Designing a minibinder against a Verrucomicrobium response regulator

An isoleucine near the start of a target helix is the landmark of this site, with a histidine and other hydrophobic side chains close by. The target is a response regulator from Verrucomicrobium, possibly a single domain of it, and the binder is a helical miniprotein of 77 residues. Every structure and outcome here is computed, with effects on binding inferred from modelled complexes and not measured.

Target sequence: MPVTSFPPLDQHVVSIAVVDDHSIICAVFRSIAEDTPGLTFAWSAPDVRQGAAALQRELPDLLVVDVNLPDGSGYELARQALQEHRSLKVLVVSTNEGRVYSEQAHKAGARGFVNKNTSPDELLHAINTIRSGGTYFNPALKEPGLA

Starting binder: MRRRRFRRRLRRIRRKIAELRDGFHREQAEAAMEAYRRLRAALDDEDVDDDEIERELNFVERFVDKLLYLMEKRRRQ

Structure prediction before any mutation:
Amino acid sequence: MPVTSFPPLDQHVVSIAVVDDHSIICAVFRSIAEDTPGLTFAWSAPDVRQGAAALQRELPDLLVVDVNLPDGSGYELARQALQEHRSLKVLVVSTNEGRVYSEQAHKAGARGFVNKNTSPDELLHAINTIRSGGTYFNPALKEPGLA
Amino acid sequence: MRRRRFRRRLRRIRRKIAELRDGFHREQAEAAMEAYRRLRAALDDEDVDDDEIERELNFVERFVDKLLYLMEKRRRQ
């Protein structure tokens, strides 16, 4: 038995849901979840309204939320979901660049922010960091103690 | 001309999507194909702005490449 004399961090399966109006982006996160031991894919939704409804039907462990949705702000969806579900963890994703977007995600209560144009390995690294109880902000927050 | 270069990139994207269909990401290949069809329609519409088309090409190409990368990574595991 290799390994890992070190038990897996996630003996419990972590479910991921995605809110993004681009189905190909949702497909990337589905692939990451399906191909990663200890992750499963719960659902995707294309906008705020459907994401909010899906949260009421099935609460994931991790919600991936795009900043700009056709019917509203992903930051606002994240804030409201975290207020309602204290155990929920949120990763905010965006094509937008710059530290201000990481800071906005942190202010909303998210455990991370990543540019969705980055590599799939960085997307997975963000997910793994958050499911292990950490935070992942890229770009990093201005004040490291806030991370 | 710009649209001729765009059409060459789109043909390359189509070939990459065919590789996805050959693998184990059938639902993901269908999502990529939907994005491809929308982009092809935009290229055939002379009223659509070339800068908008280029942004969509970059987007679709980037995400198809992500899916291919994930497919190849799975094969190595």
């Amino acid at each position: 038995m290799p390994v890992t004399s070190f038990p897996p961090l996630d003996q419990h399966v972590v479910s991921i849901a995605v809110v993004d109006d681009h189905s190909i982006i949702c497909a990337v996160f589905r692939s990451i979840a399906e191909d990663t031991p200890g992750l499963t894919f719960a659902w995707s939704a294309p906008d705020v309204r459907q994401g909010a409804a899906a949260l009421q039907r099935e609460l994931p462990d991790l919600l991936v939320v795009d900043v700009n949705l056709p019917d509203g702000s992903g930051y606002e969806l994240a804030r409201q979901a975290l207020q309602e579900h204290r155990s929920l963890k949120v990763l905010v994703v965006s094509t937008n660049e710059g530290r201000v977007y990481s800071e906005q995600a942190h202010k909303a209560g998210a455990r991370g922010f990543v540019n969705k144009n980055t590599s799939p390995d960085e997307l997975l690294h963000a997910i793994n960091t958050i499911r292990s109880g950490g935070t992942y902000f890229n770009p990093a927050l201005k004040e490291p103690g806030l991370a | 001309m710009r649209r001729r270069r765009f059409r060459r990139r789109l043909r390359r994207i189509r070939r990459k999507i065919a590789e996805l269909r050959d693998g184990f990401h059938r639902e993901q290949a269908e999502a990529a194909m939907e994005a491809y069809r929308r982009l092809r329609a935009a290229l055939d519409d002379e009223d659509v702005d070339d800068d908008e088309i280029e942004r969509e090409l970059n987007f679709v190409e980037r995400f198809v490449d992500k899916l291919l990368y994930l497919m190849e990574k799975r094969r190595r595991q």

The landmark is the target's Ile24. At the start, the binder's third helix lays Phe59, Phe63 and Leu67 against it and continues toward the target's Pro120 and Asp121, while the second helix adds contacts alongside. Each step mutates the running best, initially the starting binder, and is compared with it. Mutated positions always belong to the binder.

Step 1. What happens with phenylalanine in place of Leu67 and aspartate in place of Arg74?

Prediction: The pair scores far below the starting binder. Leu67 originally rests against the target's Ile24, Ala27 and Val28, and Arg74 forms a salt bridge with target Asp35. The variant cannot be placed reliably, so its contacts are unknown. Crowding by the ring and repulsion between aspartates are both plausible.

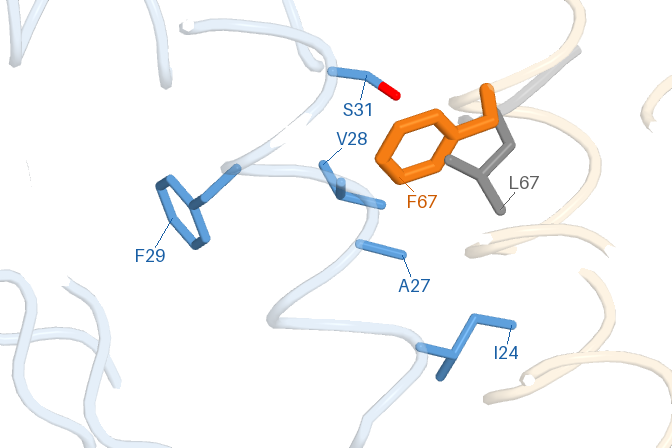
Phenylalanine in place of Leu67, overlaid on the earlier pose near target Ile24, Ala27 and Val28, with the old side chain gray, the new one orange and target residues blue. Only one of the repeated predictions is pictured each time, with dashes for its possible hydrogen bonds; the text follows the consensus of the predictions, so the two can differ.

Step 2. How does the binder fare with methionine in place of both Ala32 and Leu67?

Prediction: The calculation strongly disfavors it. Position 32, in the second helix, only grazes target Ile24 with either side chain. Met67 keeps target Val28 but loses Ile24 and Ala27, so the flexible chain may fill this patch less well than branched leucine, though either mutation could be responsible.

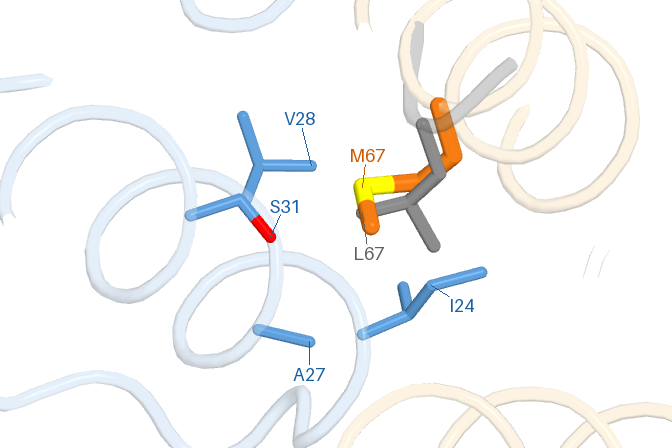
Methionine in place of Leu67, with target Ile24, Ala27, Val28 and Ser31.

Step 3. What follows from valine in place of Phe63 and tyrosine in place of Lys66?

Prediction: This variant scores below the running best. Val63 retains target Ile24 and reaches Val28, but gives up Ile25 and Lys116. Tyr66 lies against target Ile32 and Pro120, without the lysine's hydrogen bonds to the backbone of Asn117 and Thr118. The binder shifts and its Arg62 leaves Asn117, making the loss hard to assign.

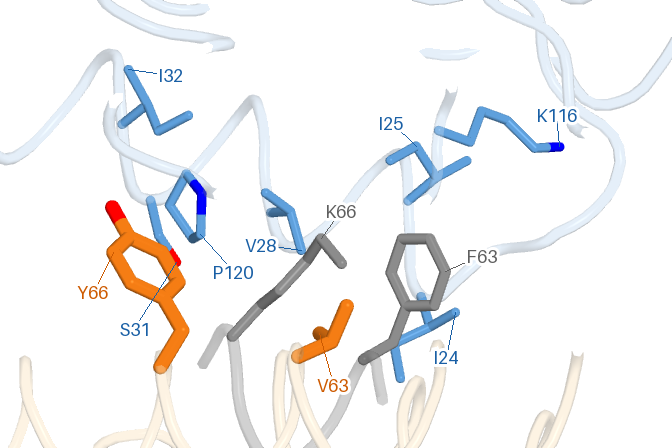
Valine in place of Phe63 and tyrosine in place of Lys66, with target residues including Ile24, Val28, Ile32 and Pro120.

Step 4. What about methionine in place of Gln28 and valine in place of Lys66?

Prediction: The combination is disfavored. The binder's Gln28 touches target Ala27 and Arg30 and hydrogen-bonds to Ser31, whereas methionine merely leans on Ser31. Val66 stays against target Val28 and Pro120 but cannot hydrogen-bond through its side chain. Lost polar contacts may be the cost, although the pair does not show which ones matter.

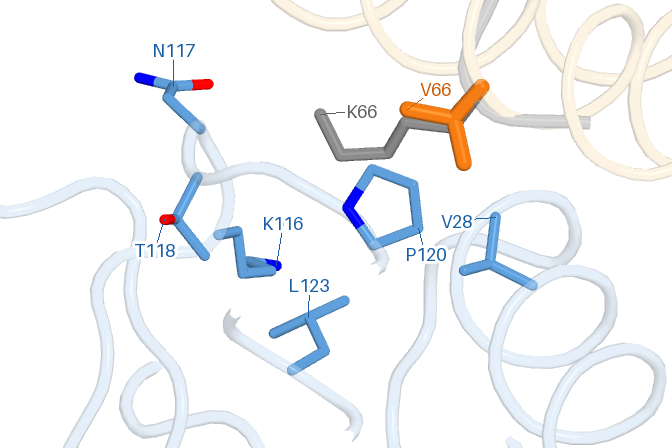
Valine in place of Lys66, with target residues including Val28, Asn117, Thr118 and Pro120.

Step 5. How does the model respond to leucine in place of Ala32 and glutamate in place of Gln77?

Prediction: The result falls far below the running best. The binder's Ala32 only brushes target Ile24, and Gln77, at the chain's end, only brushes target Asp35. No trustworthy complex emerges for the variant, and such faint original contacts do not explain the drop.

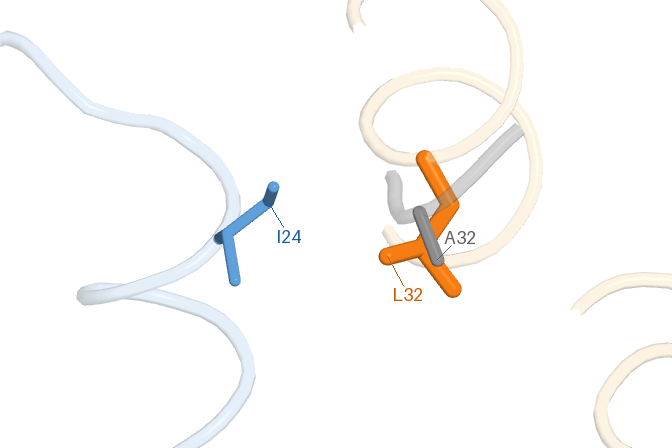
Leucine in place of Ala32, beside target Ile24.

Step 6. What does leucine in place of Phe59 do?

Prediction: The calculation favors it, and it becomes the running best. Leucine keeps the ring's contacts with target His22 and Ile25 but releases Ile24. The binder's Ala35 now meets Ile24, its Glu56 hydrogen-bonds to His22, and its Phe63 reaches target Val28. Some contacts lapse, including that of Leu67 with target Ala27, but a smaller hydrophobic residue seems to let its neighbors settle better.

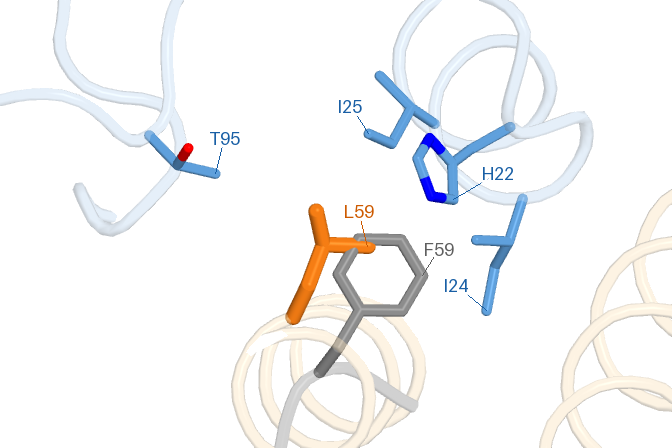
Leucine in place of Phe59, with target His22, Ile24, Ile25 and Thr95.

Step 7. With Leu59 carried forward, what is the effect of glutamine in place of Arg55?

Prediction: The variant scores about level with the running best and is not kept. Neither side chain at this third-helix position makes lasting contact with the target, which probably explains why removing the charge matters so little.

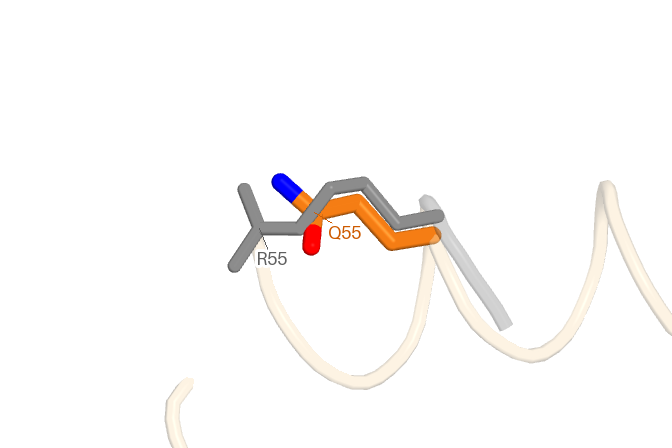
Glutamine in place of Arg55, with no target residue near enough to show.

Step 8. What comes of arginine in place of Tyr69?

Prediction: It is heavily disfavored. Tyrosine lies against target Pro120 and Asp121 and hydrogen-bonds to the aspartate. Arginine might be expected to pair with that acid, yet it only skims target Ser119 and Pro120. A new salt bridge from the binder's Arg74 to target Glu34 does not compensate.

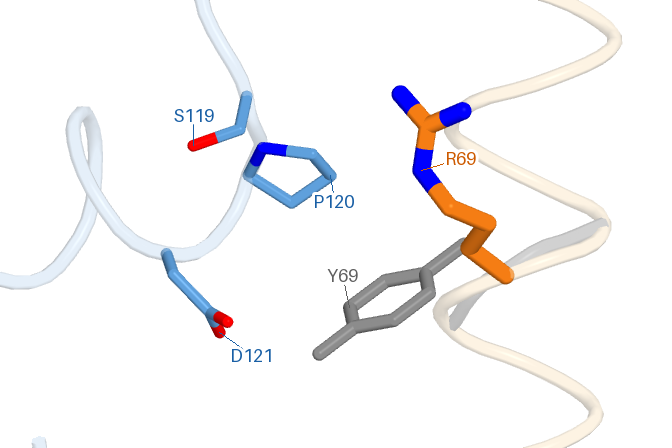
Arginine in place of Tyr69, with target Ser119, Pro120 and Asp121.

Step 9. What happens with glycine in place of Ala31 and phenylalanine in place of Tyr69?

Prediction: Together they score far below the running best. Phe69 preserves the ring's contacts with target Pro120 and Asp121 but lacks the hydroxyl for a hydrogen bond. Gly31 exchanges alanine's packing against target Ser23 for a backbone hydrogen bond. The missing hydroxyl would fit step 8, but glycine may also loosen the second helix.

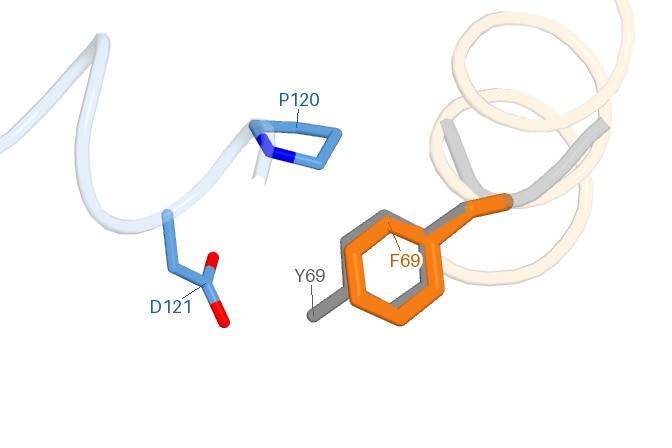
Phenylalanine in place of Tyr69, with target Pro120 and Asp121.

Step 10. How does leucine in place of Phe63 compare?

Prediction: It scores below the running best. Phenylalanine spans the target's Ile24, Ile25, Val28 and Lys116, while leucine reaches only the isoleucines. The binder's Leu59 also trades Ile25 for target Thr95 and Lys116. Leucine apparently covers less of the surface and offers nothing in exchange.

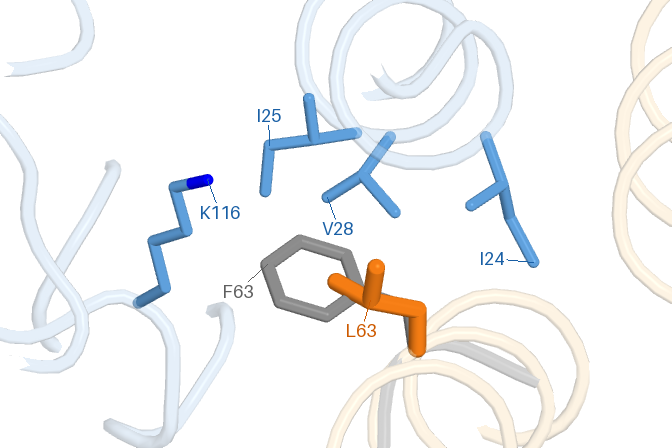
Leucine in place of Phe63, with target Ile24, Ile25, Val28 and Lys116.

Step 11. What does phenylalanine in place of Leu67 do by itself?

Prediction: The calculation disfavors it by a wide margin. The ring keeps target Val28 and picks up Ala27 but loses Ile24, and the binder's Lys66 comes off Val28. This mutation alone is therefore costly, perhaps because a flat ring fits the space poorly.

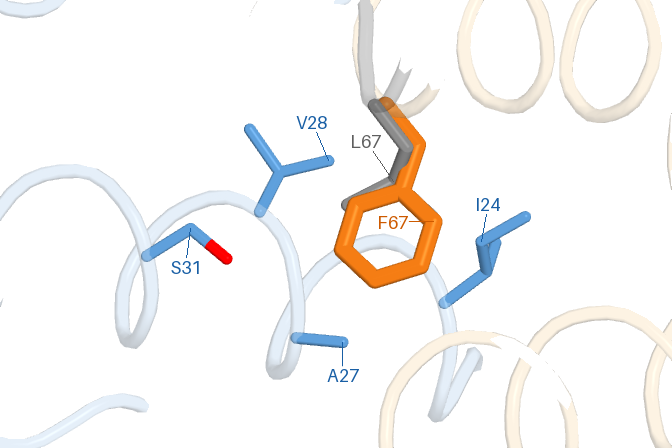
Phenylalanine in place of Leu67, with target Ile24, Ala27, Val28 and Ser31.

Step 12. And isoleucine in place of Phe63?

Prediction: This variant lands far below the running best. Like leucine, isoleucine holds target Ile24 and Ile25 while losing Val28 and Lys116, and the binder's Leu59 again leaves Ile25. The contacts do not explain the steeper fall, though branching next to the backbone may suit the helix less well.

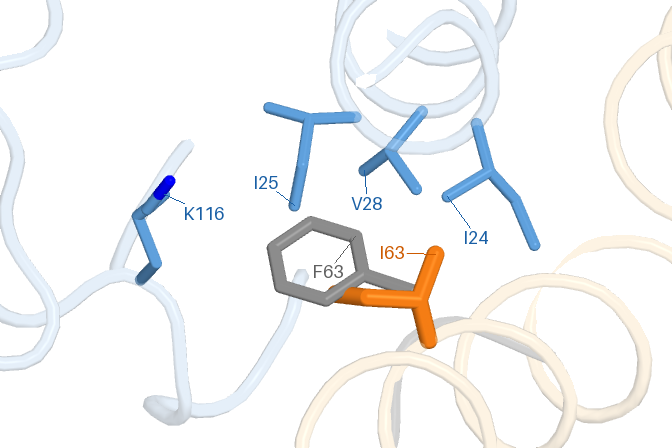
Isoleucine in place of Phe63, with target Ile24, Ile25, Val28 and Lys116.

Step 13. What results from serine in place of Leu67?

Prediction: Serine is strongly disfavored. Where leucine meets target Ile24 and Val28, this small polar residue makes no sustained contact. The binder moves, its Glu56 and Leu59 leave target His22, and its Glu27 loses a salt bridge to target Arg30. Leu67 thus appears to help seat the whole interface.

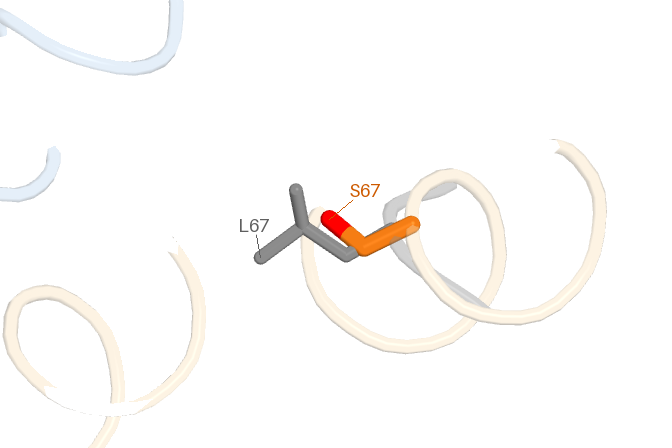
Serine in place of Leu67, with the old binder overlaid on the new pose and no target residue near enough to show.

Step 14. How does the design fare with lysine in place of Leu59?

Prediction: It scores far below the running best. Lysine touches and hydrogen-bonds to target His22 but gives up Ile25, and the salt bridge from the binder's Glu27 to target Arg30 disappears. A charged group is probably a poor match for this partly hydrophobic spot.

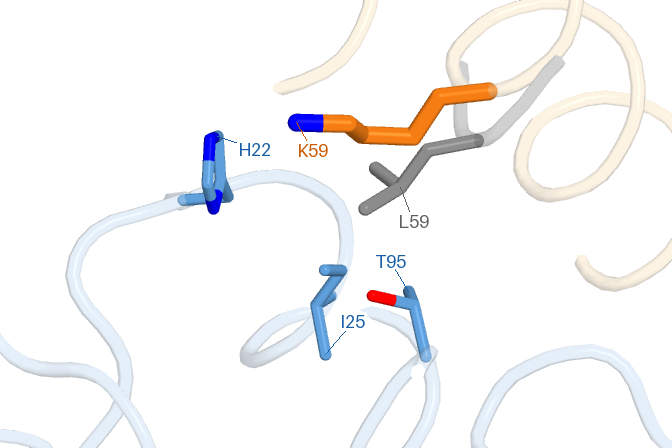
Lysine in place of Leu59, with target His22, Ile25 and Thr95.

Step 15. What follows from valine in place of Arg62 and asparagine in place of Phe63?

Prediction: The pair is favored and becomes the running best. Val62 still touches target Asn117 but lacks arginine's hydrogen bond to it. Asn63 now supplies one, keeping target Ile24 and Val28 while releasing Ile25 and Lys116. The binder's Lys66 gains contact with Asn117, and its Leu59 leaves Ile25. An amide may suit this border between hydrophobic helix and polar loop, but neither mutation is tested alone.

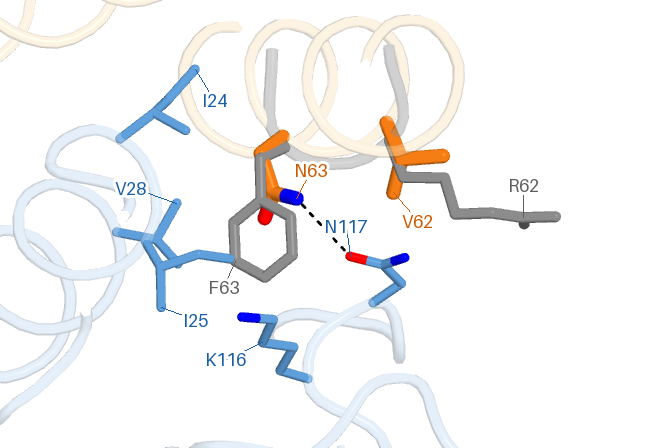
Valine in place of Arg62 and asparagine in place of Phe63, with target Ile24, Ile25, Val28, Lys116 and Asn117.

Step 16. With Val62 and Asn63 carried forward, what does alanine in place of Lys66 do?

Prediction: The calculation finds little difference, and lysine stays. Lysine touches target Val28, Asn117 and Pro120 and hydrogen-bonds to the backbone of Lys116 and Thr118, whereas alanine keeps only Pro120. Those extra contacts seem to add little here, which cautions against blaming steps 3 and 4 on the loss of lysine.

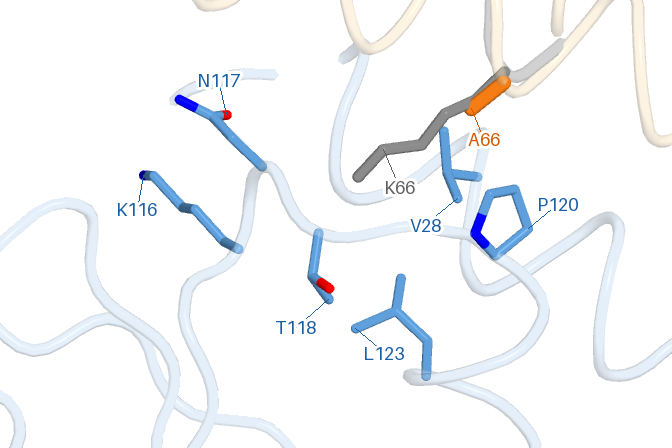
Alanine in place of Lys66, with target residues including Val28, Lys116, Asn117, Thr118 and Pro120.

The best design overall comes from step 15 and carries Leu59, Val62 and Asn63. It scores far above the starting binder, and its interface is predicted with confidence.

Final binder: MRRRRFRRRLRRIRRKIAELRDGFHREQAEAAMEAYRRLRAALDDEDVDDDEIERELNLVEVNVDKLLYLMEKRRRQ

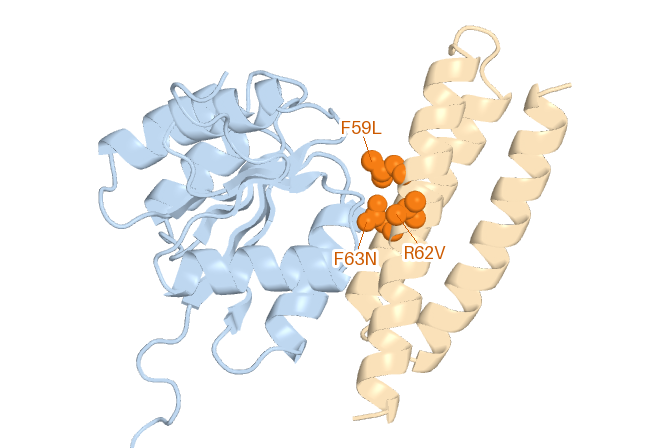
The whole final complex, with the target pale blue, the binder pale orange and side chains that differ from the start as orange spheres.

For this target, the predictions favor a binder helix with leucine at 67 against the target's Ile24 and Val28, and tyrosine at 69, offering its ring to Pro120 and its hydroxyl to Asp121. Beside target His22, they prefer leucine at 59 to either phenylalanine or lysine. Near target Asn117, they favor valine at 62 and hydrogen-bonding asparagine at 63 as a pair.

Around this core, the model has the binder's Leu70 against target Ile32 and Pro120, its Gln28, Glu34 and Glu56 hydrogen-bonding to Ser31, Ser23 and His22, and its Glu27, Lys73 and Arg74 pairing with Arg30, Asp121 and Asp35, all in that order and none tested singly. Position 55 tolerates glutamine and position 66 tolerates alanine. The predictions argue against phenylalanine or serine at 67, leucine or isoleucine at 63, arginine at 69 and lysine at 59. Enlarging the binder's Ala32 also looks risky, though it is only tried alongside other mutations.